User: The target is a DUF1841 family protein from Betaproteobacteria.

Target sequence: MKEYNPESAPEPESWLELDEQERLLLVERYHRLERIKLPNLTMHALFHTIVENQIASNLEPVVGAVERLMKEGLSRHDAVHAVGSVVAEHLFELLKNKPDDDAATTQARYNAAVERLNATSWRGGQR

Starting minibinder: MSSPLSRNNLLLQFINVFVKESGYKPDVARRLREALRRGASYEELREIVREYLADDIEREGREEFGDYFRELEEEEEQ

Structure prediction before any mutation:
Amino acid sequence: MKEYNPESAPEPESWLELDEQERLLLVERYHRLERIKLPNLTMHALFHTIVENQIASNLEPVVGAVERLMKEGLSRHDAVHAVGSVVAEHLFELLKNKPDDDAATTQARYNAAVERLNATSWRGGQR
Amino acid sequence: MSSPLSRNNLLLQFINVFVKESGYKPDVARRLREALRRGASYEELREIVREYLADDIEREGREEFGDYFRELEEEEEQ
């Protein structure tokens, strides 16, 4: 079983060969070993895993955003969290509203939100 | 991956990961797995997640990311 560290991008093929339960366990283990206090470790690890899945699958807006945010000064862990905030926000919006839009339109809105992320706004929000 | 929309659909990405978690809300995970096995519609899957997990998703987003969650909403409204 490979170790997960959000500061080091997993090898895409190796990550995608793990089943989803194993990915979740690796992410949860990282947060426990780093003694990160979380109100819901399972949900936190779910969002981490979704973002890492998107990166390993080469979803271009997400890969580009992580690279850009790190170039702008974020750690990789913070960049994953920045994308994770968009995942959580957009998923909640899908649940709260009954959109008329098809899957492609929903994906385009998510991609656009990811493309708008920047390090300055992200650091400001962490206050 | 066998899901018709999982690669490009955020809700299905969440569901595919959630149904594999160990121990957290197993009744909800079982309900989602059964719905997937039956070929439930996107709307049926959405309603299950909304009914049982929406509060968890909102809480995680707001508590993990705080003020940035609100700023993302404002930027999208431009």

Reply: All structures and binding outcomes here are predictions from modeled complexes, not measurements.

User: Does the binder do better or worse with aspartate in place of Leu11 and leucine in place of Glu63?

Reply: Far worse; predicted binding drops sharply. Binder Leu11 rests against target Leu91, whereas aspartate only grazes Leu91 and Leu94. The new Leu63 meets target Pro39, but binder Arg46 loses target Leu95 and Lys98. A charge beside hydrophobic leucines is a plausible cause, though the substitutions are not tested separately.

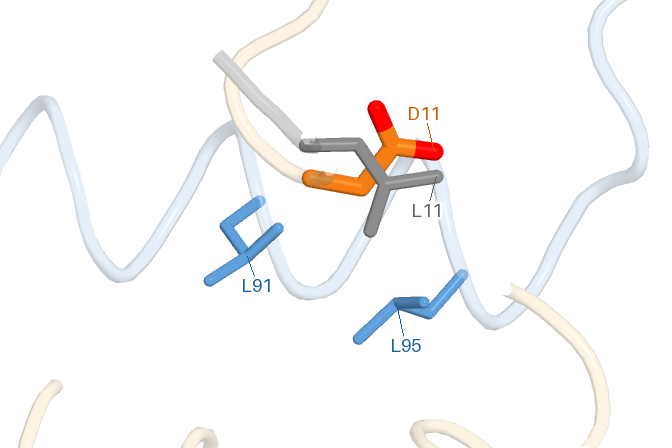
Aspartate in place of Leu11 near target Leu91 and Leu95, with the old side chain gray, the new one orange and target residues blue. These views use one predicted model apiece and draw its polar contacts as dashes; the discussion ignores those that don't recur across predictions.

User: Is arginine in place of Tyr68 likely to harm binding?

Reply: No, it is predicted to be neutral. The tyrosine lies against target Ser121 and Trp122, while arginine only brushes Leu117 and Gly125. The ring's packing seems dispensable in this pose. The starting design remains the incumbent.

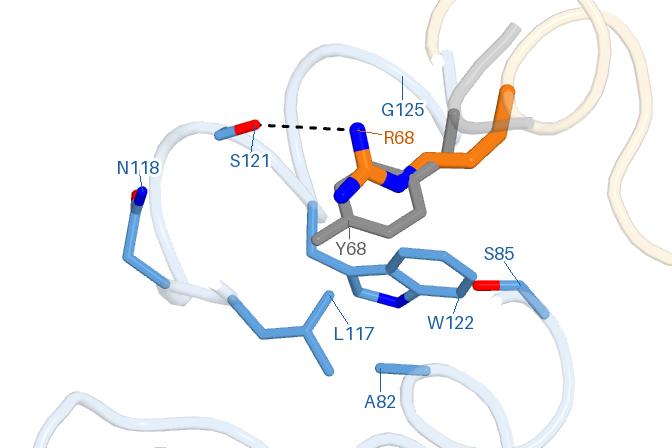
Arginine in place of Tyr68, with target Leu117, Ser121, Trp122 and Gly125.

User: Is the design with phenylalanine in place of Leu72 predicted to be the better binder?

Reply: No, it is predicted comparable. Neither side chain at this fourth-helix position keeps a steady hold on the target, so the larger ring apparently has little to add. The incumbent stays.

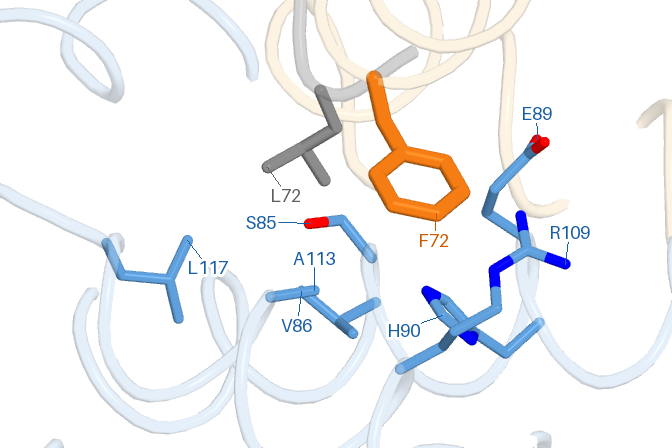
Phenylalanine in place of Leu72, with target Ser85, Val86, Glu89 and His90.

User: Would a design with phenylalanine in place of Leu10 outcompete the incumbent?

Reply: No, it is expected to lose. On the binder's first helix, Leu10 nestles among target Val87, His90, Leu91 and Tyr110, and phenylalanine keeps only Tyr110. Both side chains are hydrophobic, which suggests that the site suits a branched shape better than a flat ring.

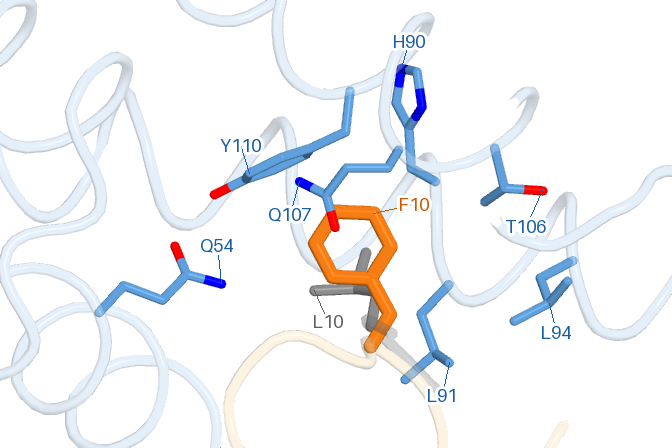
Phenylalanine in place of Leu10, with target His90, Leu91 and Tyr110.

User: I'm deciding whether to order the design with aspartate in place of Glu75. Does it bind better or worse?

Reply: Neither; predicted binding is about the same. The substitution shortens a fourth-helix side chain while keeping its charge, and neither version makes lasting contact with the target.

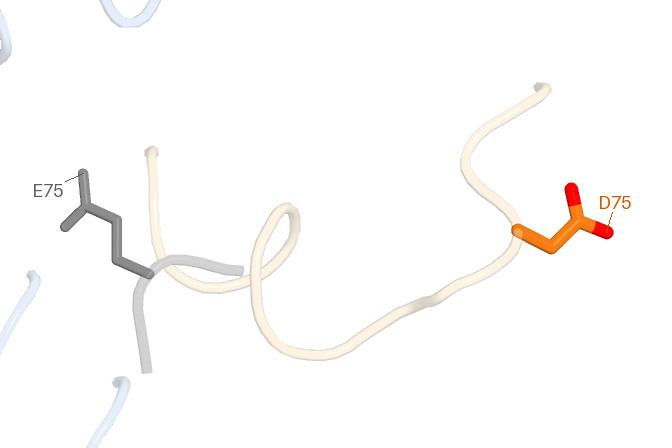
Aspartate in place of Glu75, with the old binder laid onto the new pose and no target residue close enough to draw.

User: Are valine in place of Gln13 and serine in place of Val49 likely to be harmful?

Reply: Yes, they are predicted to weaken binding. Binder Gln13 hydrogen-bonds to target Gln54; valine's side chain cannot, and leans on target Ile50 instead. Binder Ser49 still meets target Leu95, but offers less hydrophobic surface than valine. Either change could account for the loss.

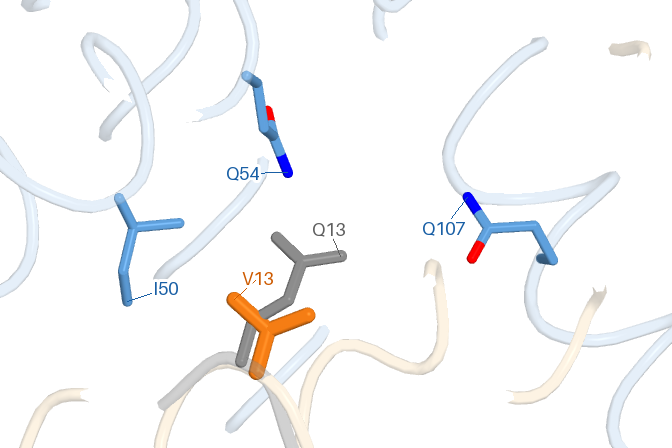
Valine in place of Gln13, with target Ile50, Gln54 and Gln107.

User: Do tyrosine in place of Asp56 and methionine in place of Ile57 make a better binder?

Reply: No, it is predicted worse. The pose shifts, and tyrosine adds target Asn40 and Phe92 to aspartate's contact with Met43. However, binder Ile57 fits against target Phe47, Leu91 and Phe92, of which methionine retains only Phe92. Binder Leu11 and Val49 also lose their leucine partners, so the pair may disturb the central hydrophobic packing.

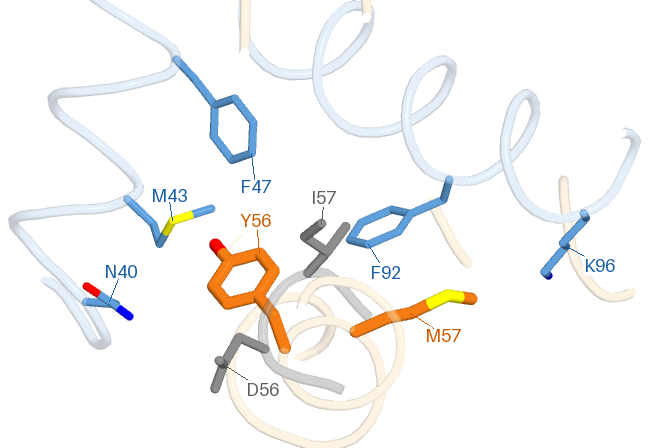
Tyrosine in place of Asp56 and methionine in place of Ile57, with target Met43, Phe47 and Phe92 and the old binder laid onto the new pose.

User: With threonine in place of Asn9 and asparagine in place of Glu64, would the design outcompete the incumbent?

Reply: Plausibly not; they are predicted to be evenly matched. Binder Asn9 has no steady partner, and threonine merely skims target Ala103. Binder Glu64's hydrogen bond to target His44 gives way to glancing contacts, suggesting that this bond is not essential.

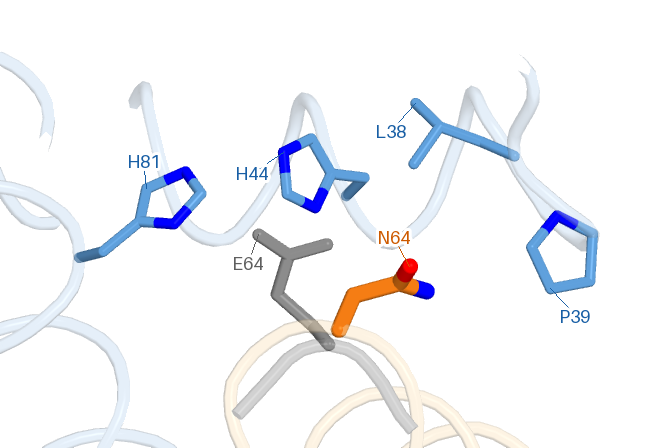
Asparagine in place of Glu64, with target Leu38, Pro39, His44 and His81.

User: Is binding better or worse with glutamate in place of Asn16 and lysine in place of Arg50?

Reply: Neither; it is computed to be about the same. Although the pose shifts, binder position 16 still only grazes target Glu20, and lysine lies against target Leu95 as arginine does. Either long side chain can apparently supply that contact.

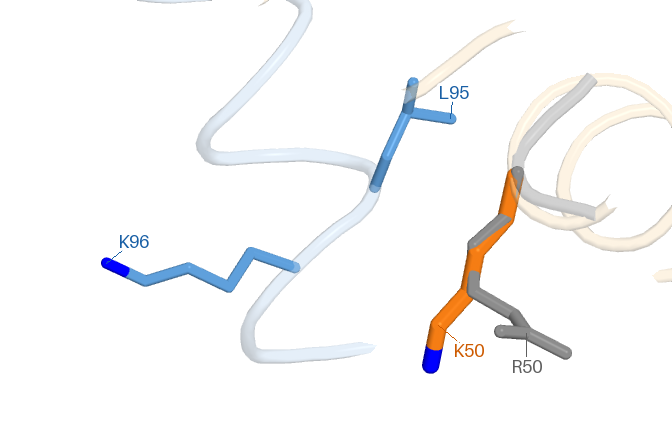
Lysine in place of Arg50, with target Leu95 and Lys96.

User: Is tyrosine in place of Phe65 likely to hurt?

Reply: No, the prediction is neutral. Binder Phe65 touches target His81, Gly84, Ser85 and Trp122, while tyrosine keeps only Ser85. The contacts do not explain why this costs so little.

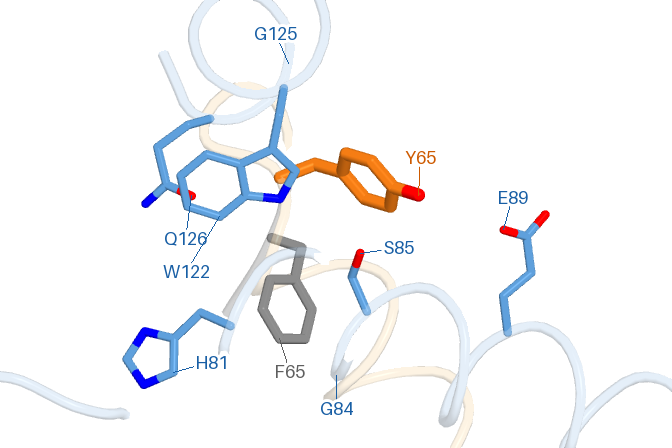
Tyrosine in place of Phe65, with target His81, Gly84, Ser85 and Trp122.

User: Is glutamine in place of Glu60 predicted to give the better binder?

Reply: No, it is predicted comparable. Glutamine preserves the packing against target Met43, His44 and Phe47 but drops the hydrogen bond to His44. Covering this patch may matter more than carrying a negative charge.

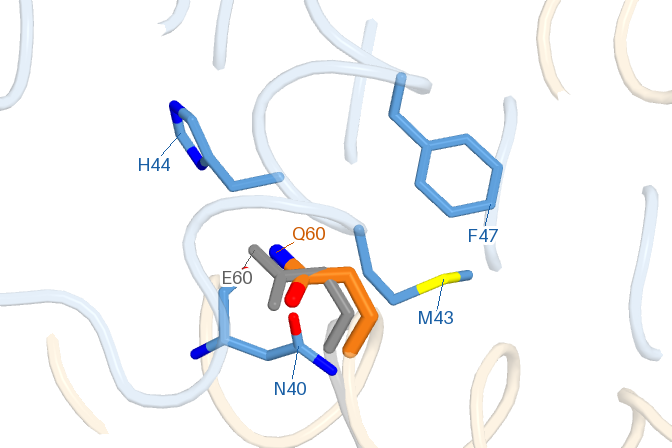
Glutamine in place of Glu60, with target Met43, His44 and Phe47.

User: Would alanine in place of Ser22 and asparagine in place of Glu76 let the design beat the incumbent?

Reply: Plausibly not; the predictions look evenly matched. Neither binder position, one in a loop and one in the fourth helix, steadily engages the target before or after. The starting design is still the incumbent.

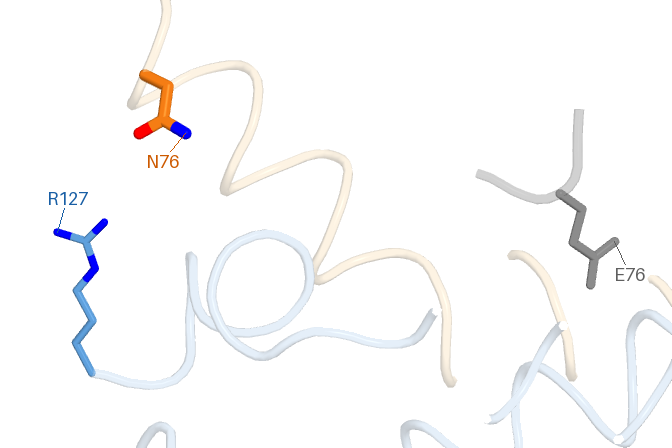
Asparagine in place of Glu76, with target Arg127 and the old binder laid onto the new pose.

User: If I order glycine in place of Tyr24 and threonine in place of Phe65, should I expect better or worse binding?

Reply: Much worse; predicted binding falls steeply. Binder Tyr24 hydrogen-bonds to target Asn40 and covers Thr42 and Met43, while binder Phe65 sits against the patch around target Ser85 and Trp122. Neither replacement holds any steady contact. The pose shifts, and binder Leu11, Phe18 and Ile57 lose hydrophobic contacts too, so removing both rings appears to unsettle the wider interface.

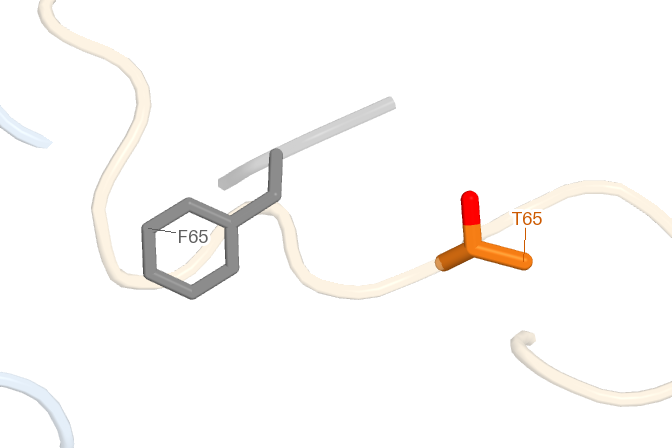
Threonine in place of Phe65, with the old binder laid onto the new pose and no target residue close enough to draw.

User: Are phenylalanine in place of Glu60 and arginine in place of Tyr68 likely to harm binding?

Reply: No, they are predicted to help, and this design becomes the incumbent. Binder Phe60 gives up the hydrogen bond to target His44 but still covers Met43, His44 and Phe47 and adds Ala88, a largely nonpolar patch that should suit a ring. Binder Arg68 hydrogen-bonds to the backbone of target Ser121 and Trp122, where tyrosine only packs. The pose shifts, bringing binder Phe69 onto target Phe92. Since Arg68 alone is neutral, the gain probably comes from Phe60 or from the combination.

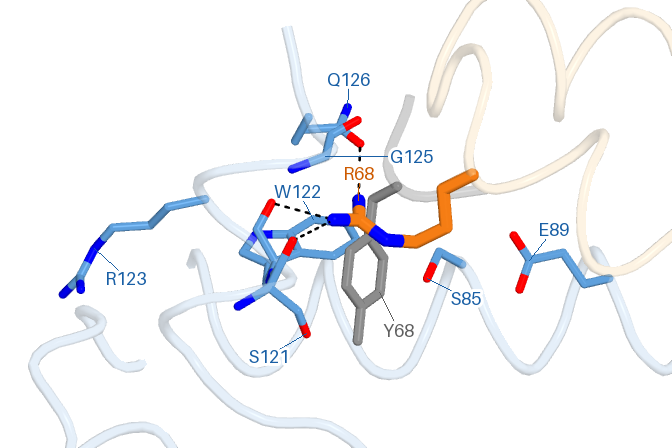
Arginine in place of Tyr68, with target Ser121, Trp122 and Gly125.

User: On that incumbent, do phenylalanine in place of Leu72 and valine in place of Glu73 make a better binder?

Reply: Yes, it is predicted better, and both are carried forward. Binder Leu72 now reaches target Glu89, and phenylalanine extends that contact to Glu93. Valine loses glutamate's contact with target Phe92 but removes a negative charge near those acidic residues. Either could help. Phe72 is neutral in the starting design, so any benefit from it probably depends on the new pose or on Val73.

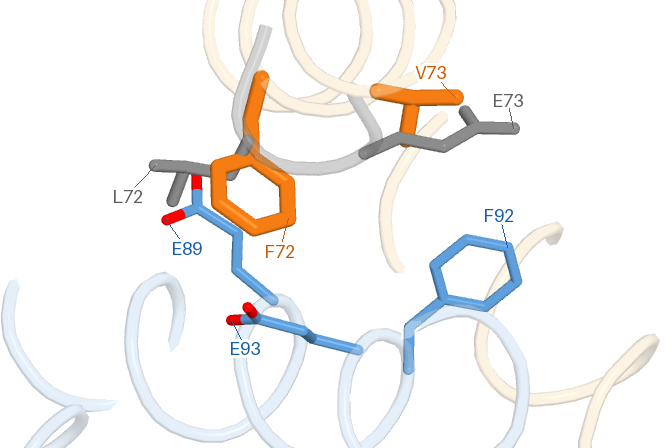
Phenylalanine in place of Leu72 and valine in place of Glu73, with target Glu89, Phe92 and Glu93.

User: Would a design with glutamate in place of Asn8 and proline in place of Gln13 outcompete the incumbent?

Reply: No, it is expected to lose. Binder Gln13 hydrogen-bonds to target Gln54 and Gln107, whereas proline just brushes Ile50 and may strain the binder's first helix. Glutamate loses asparagine's light contacts around target Ala104, and binder Arg7 lets go of target Ser57, Asn58 and Leu59. The blame cannot be assigned to one substitution.

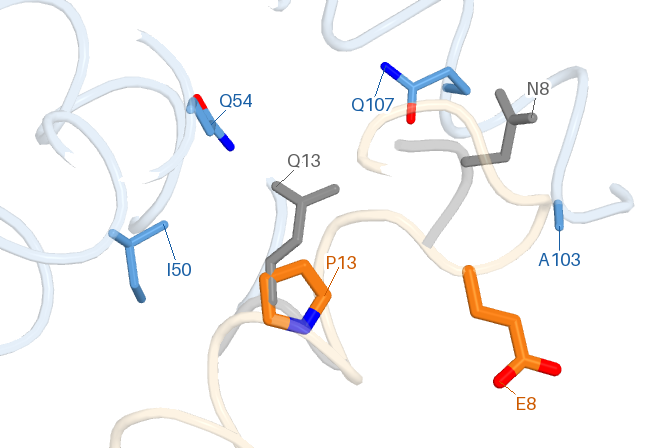
Glutamate in place of Asn8 and proline in place of Gln13, with target Ile50, Gln54, Ala103 and Gln107.

User: Does the design with valine in place of Glu76 bind better or worse than the incumbent?

Reply: Better; predicted binding improves, making it the new incumbent. Glutamate hardly reaches target Asn97, while valine settles against Phe92 and Glu93. It plausibly adds hydrophobic packing and eases repulsion from target Glu93. The earlier neutral design with asparagine here fits that reading, since position 76 is off the interface in that pose.

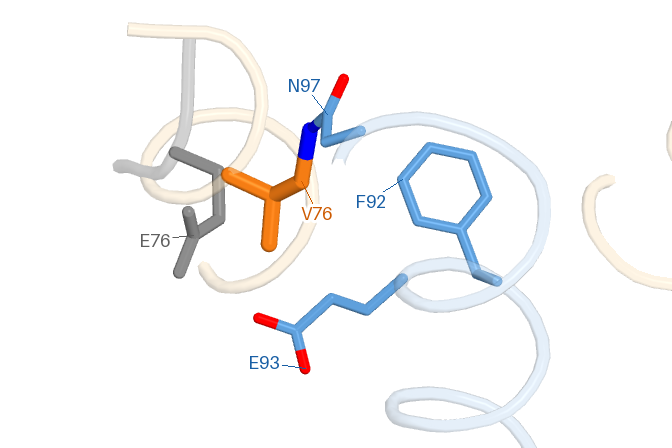
Valine in place of Glu76, with target Phe92, Glu93 and Asn97.

User: Are threonine in place of Asn8 and tyrosine in place of Arg68 likely to be harmful?

Reply: Yes, the predicted loss is large, so the incumbent stays. Binder Arg68 now forms a hydrogen bond with target Ser85 and a salt bridge with Glu89. Tyrosine forfeits both, despite packing there and gaining a backbone hydrogen bond to target Gly125. Threonine loses asparagine's backbone bond to target Ala104, and binder Ser2 and Leu5 lose contacts too. Arginine and tyrosine are comparable in the starting design, so any preference at 68 likely depends on the pose, and Thr8 may also be responsible.

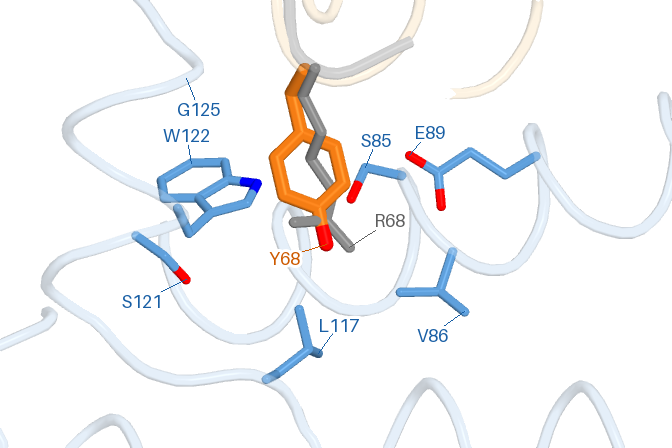
Tyrosine in place of Arg68, with target Ser85, Glu89, Trp122 and Gly125.

User: Which design is best overall, and what does this target want from a binder?

Reply: The best design is: MSSPLSRNNLLLQFINVFVKESGYKPDVARRLREALRRGASYEELREIVREYLADDIERFGREEFGDRFREFVEEVEQ

It carries Phe60, Arg68, Phe72, Val73 and Val76, and is predicted to bind far better than the start, with a confidently modeled interface.

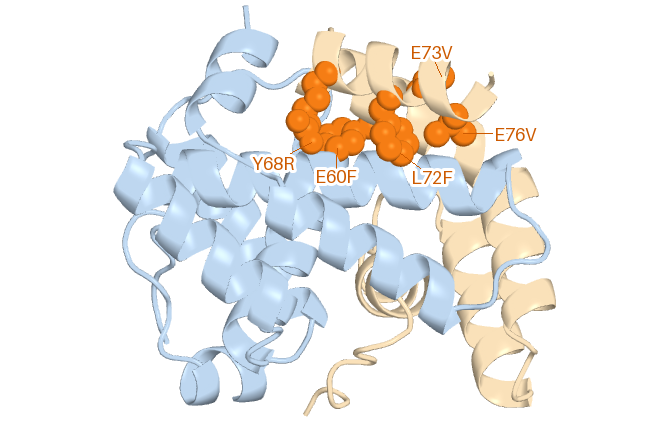
The whole final complex, with the target pale blue, the binder pale orange and side chains that differ from the start as orange spheres.

The predictions favor a hydrophobic face on the binder's first helix, with Leu10, Leu11, Phe14 and Val17 against the surface around target Leu46, Ile50, Leu91 and Leu94. Beside it, binder Gln13 supplies hydrogen bonds to target Gln54 and Gln107. They also favor aromatic rings at binder positions 24 and 60, near target Met43, and at 65, near target Ser85. Once the fourth helix lies along target Glu89, Phe92 and Glu93, the favored binder combination is arginine at 68 with nonpolar side chains at 69, 72, 73 and 76.

The predictions argue against phenylalanine at binder position 10. With less certainty, because these substitutions come in pairs, they disfavor aspartate at 11, valine or proline at 13, Tyr56 with Met57, stripping the rings from 24 and 65, and Thr8 with Tyr68 in the final pose.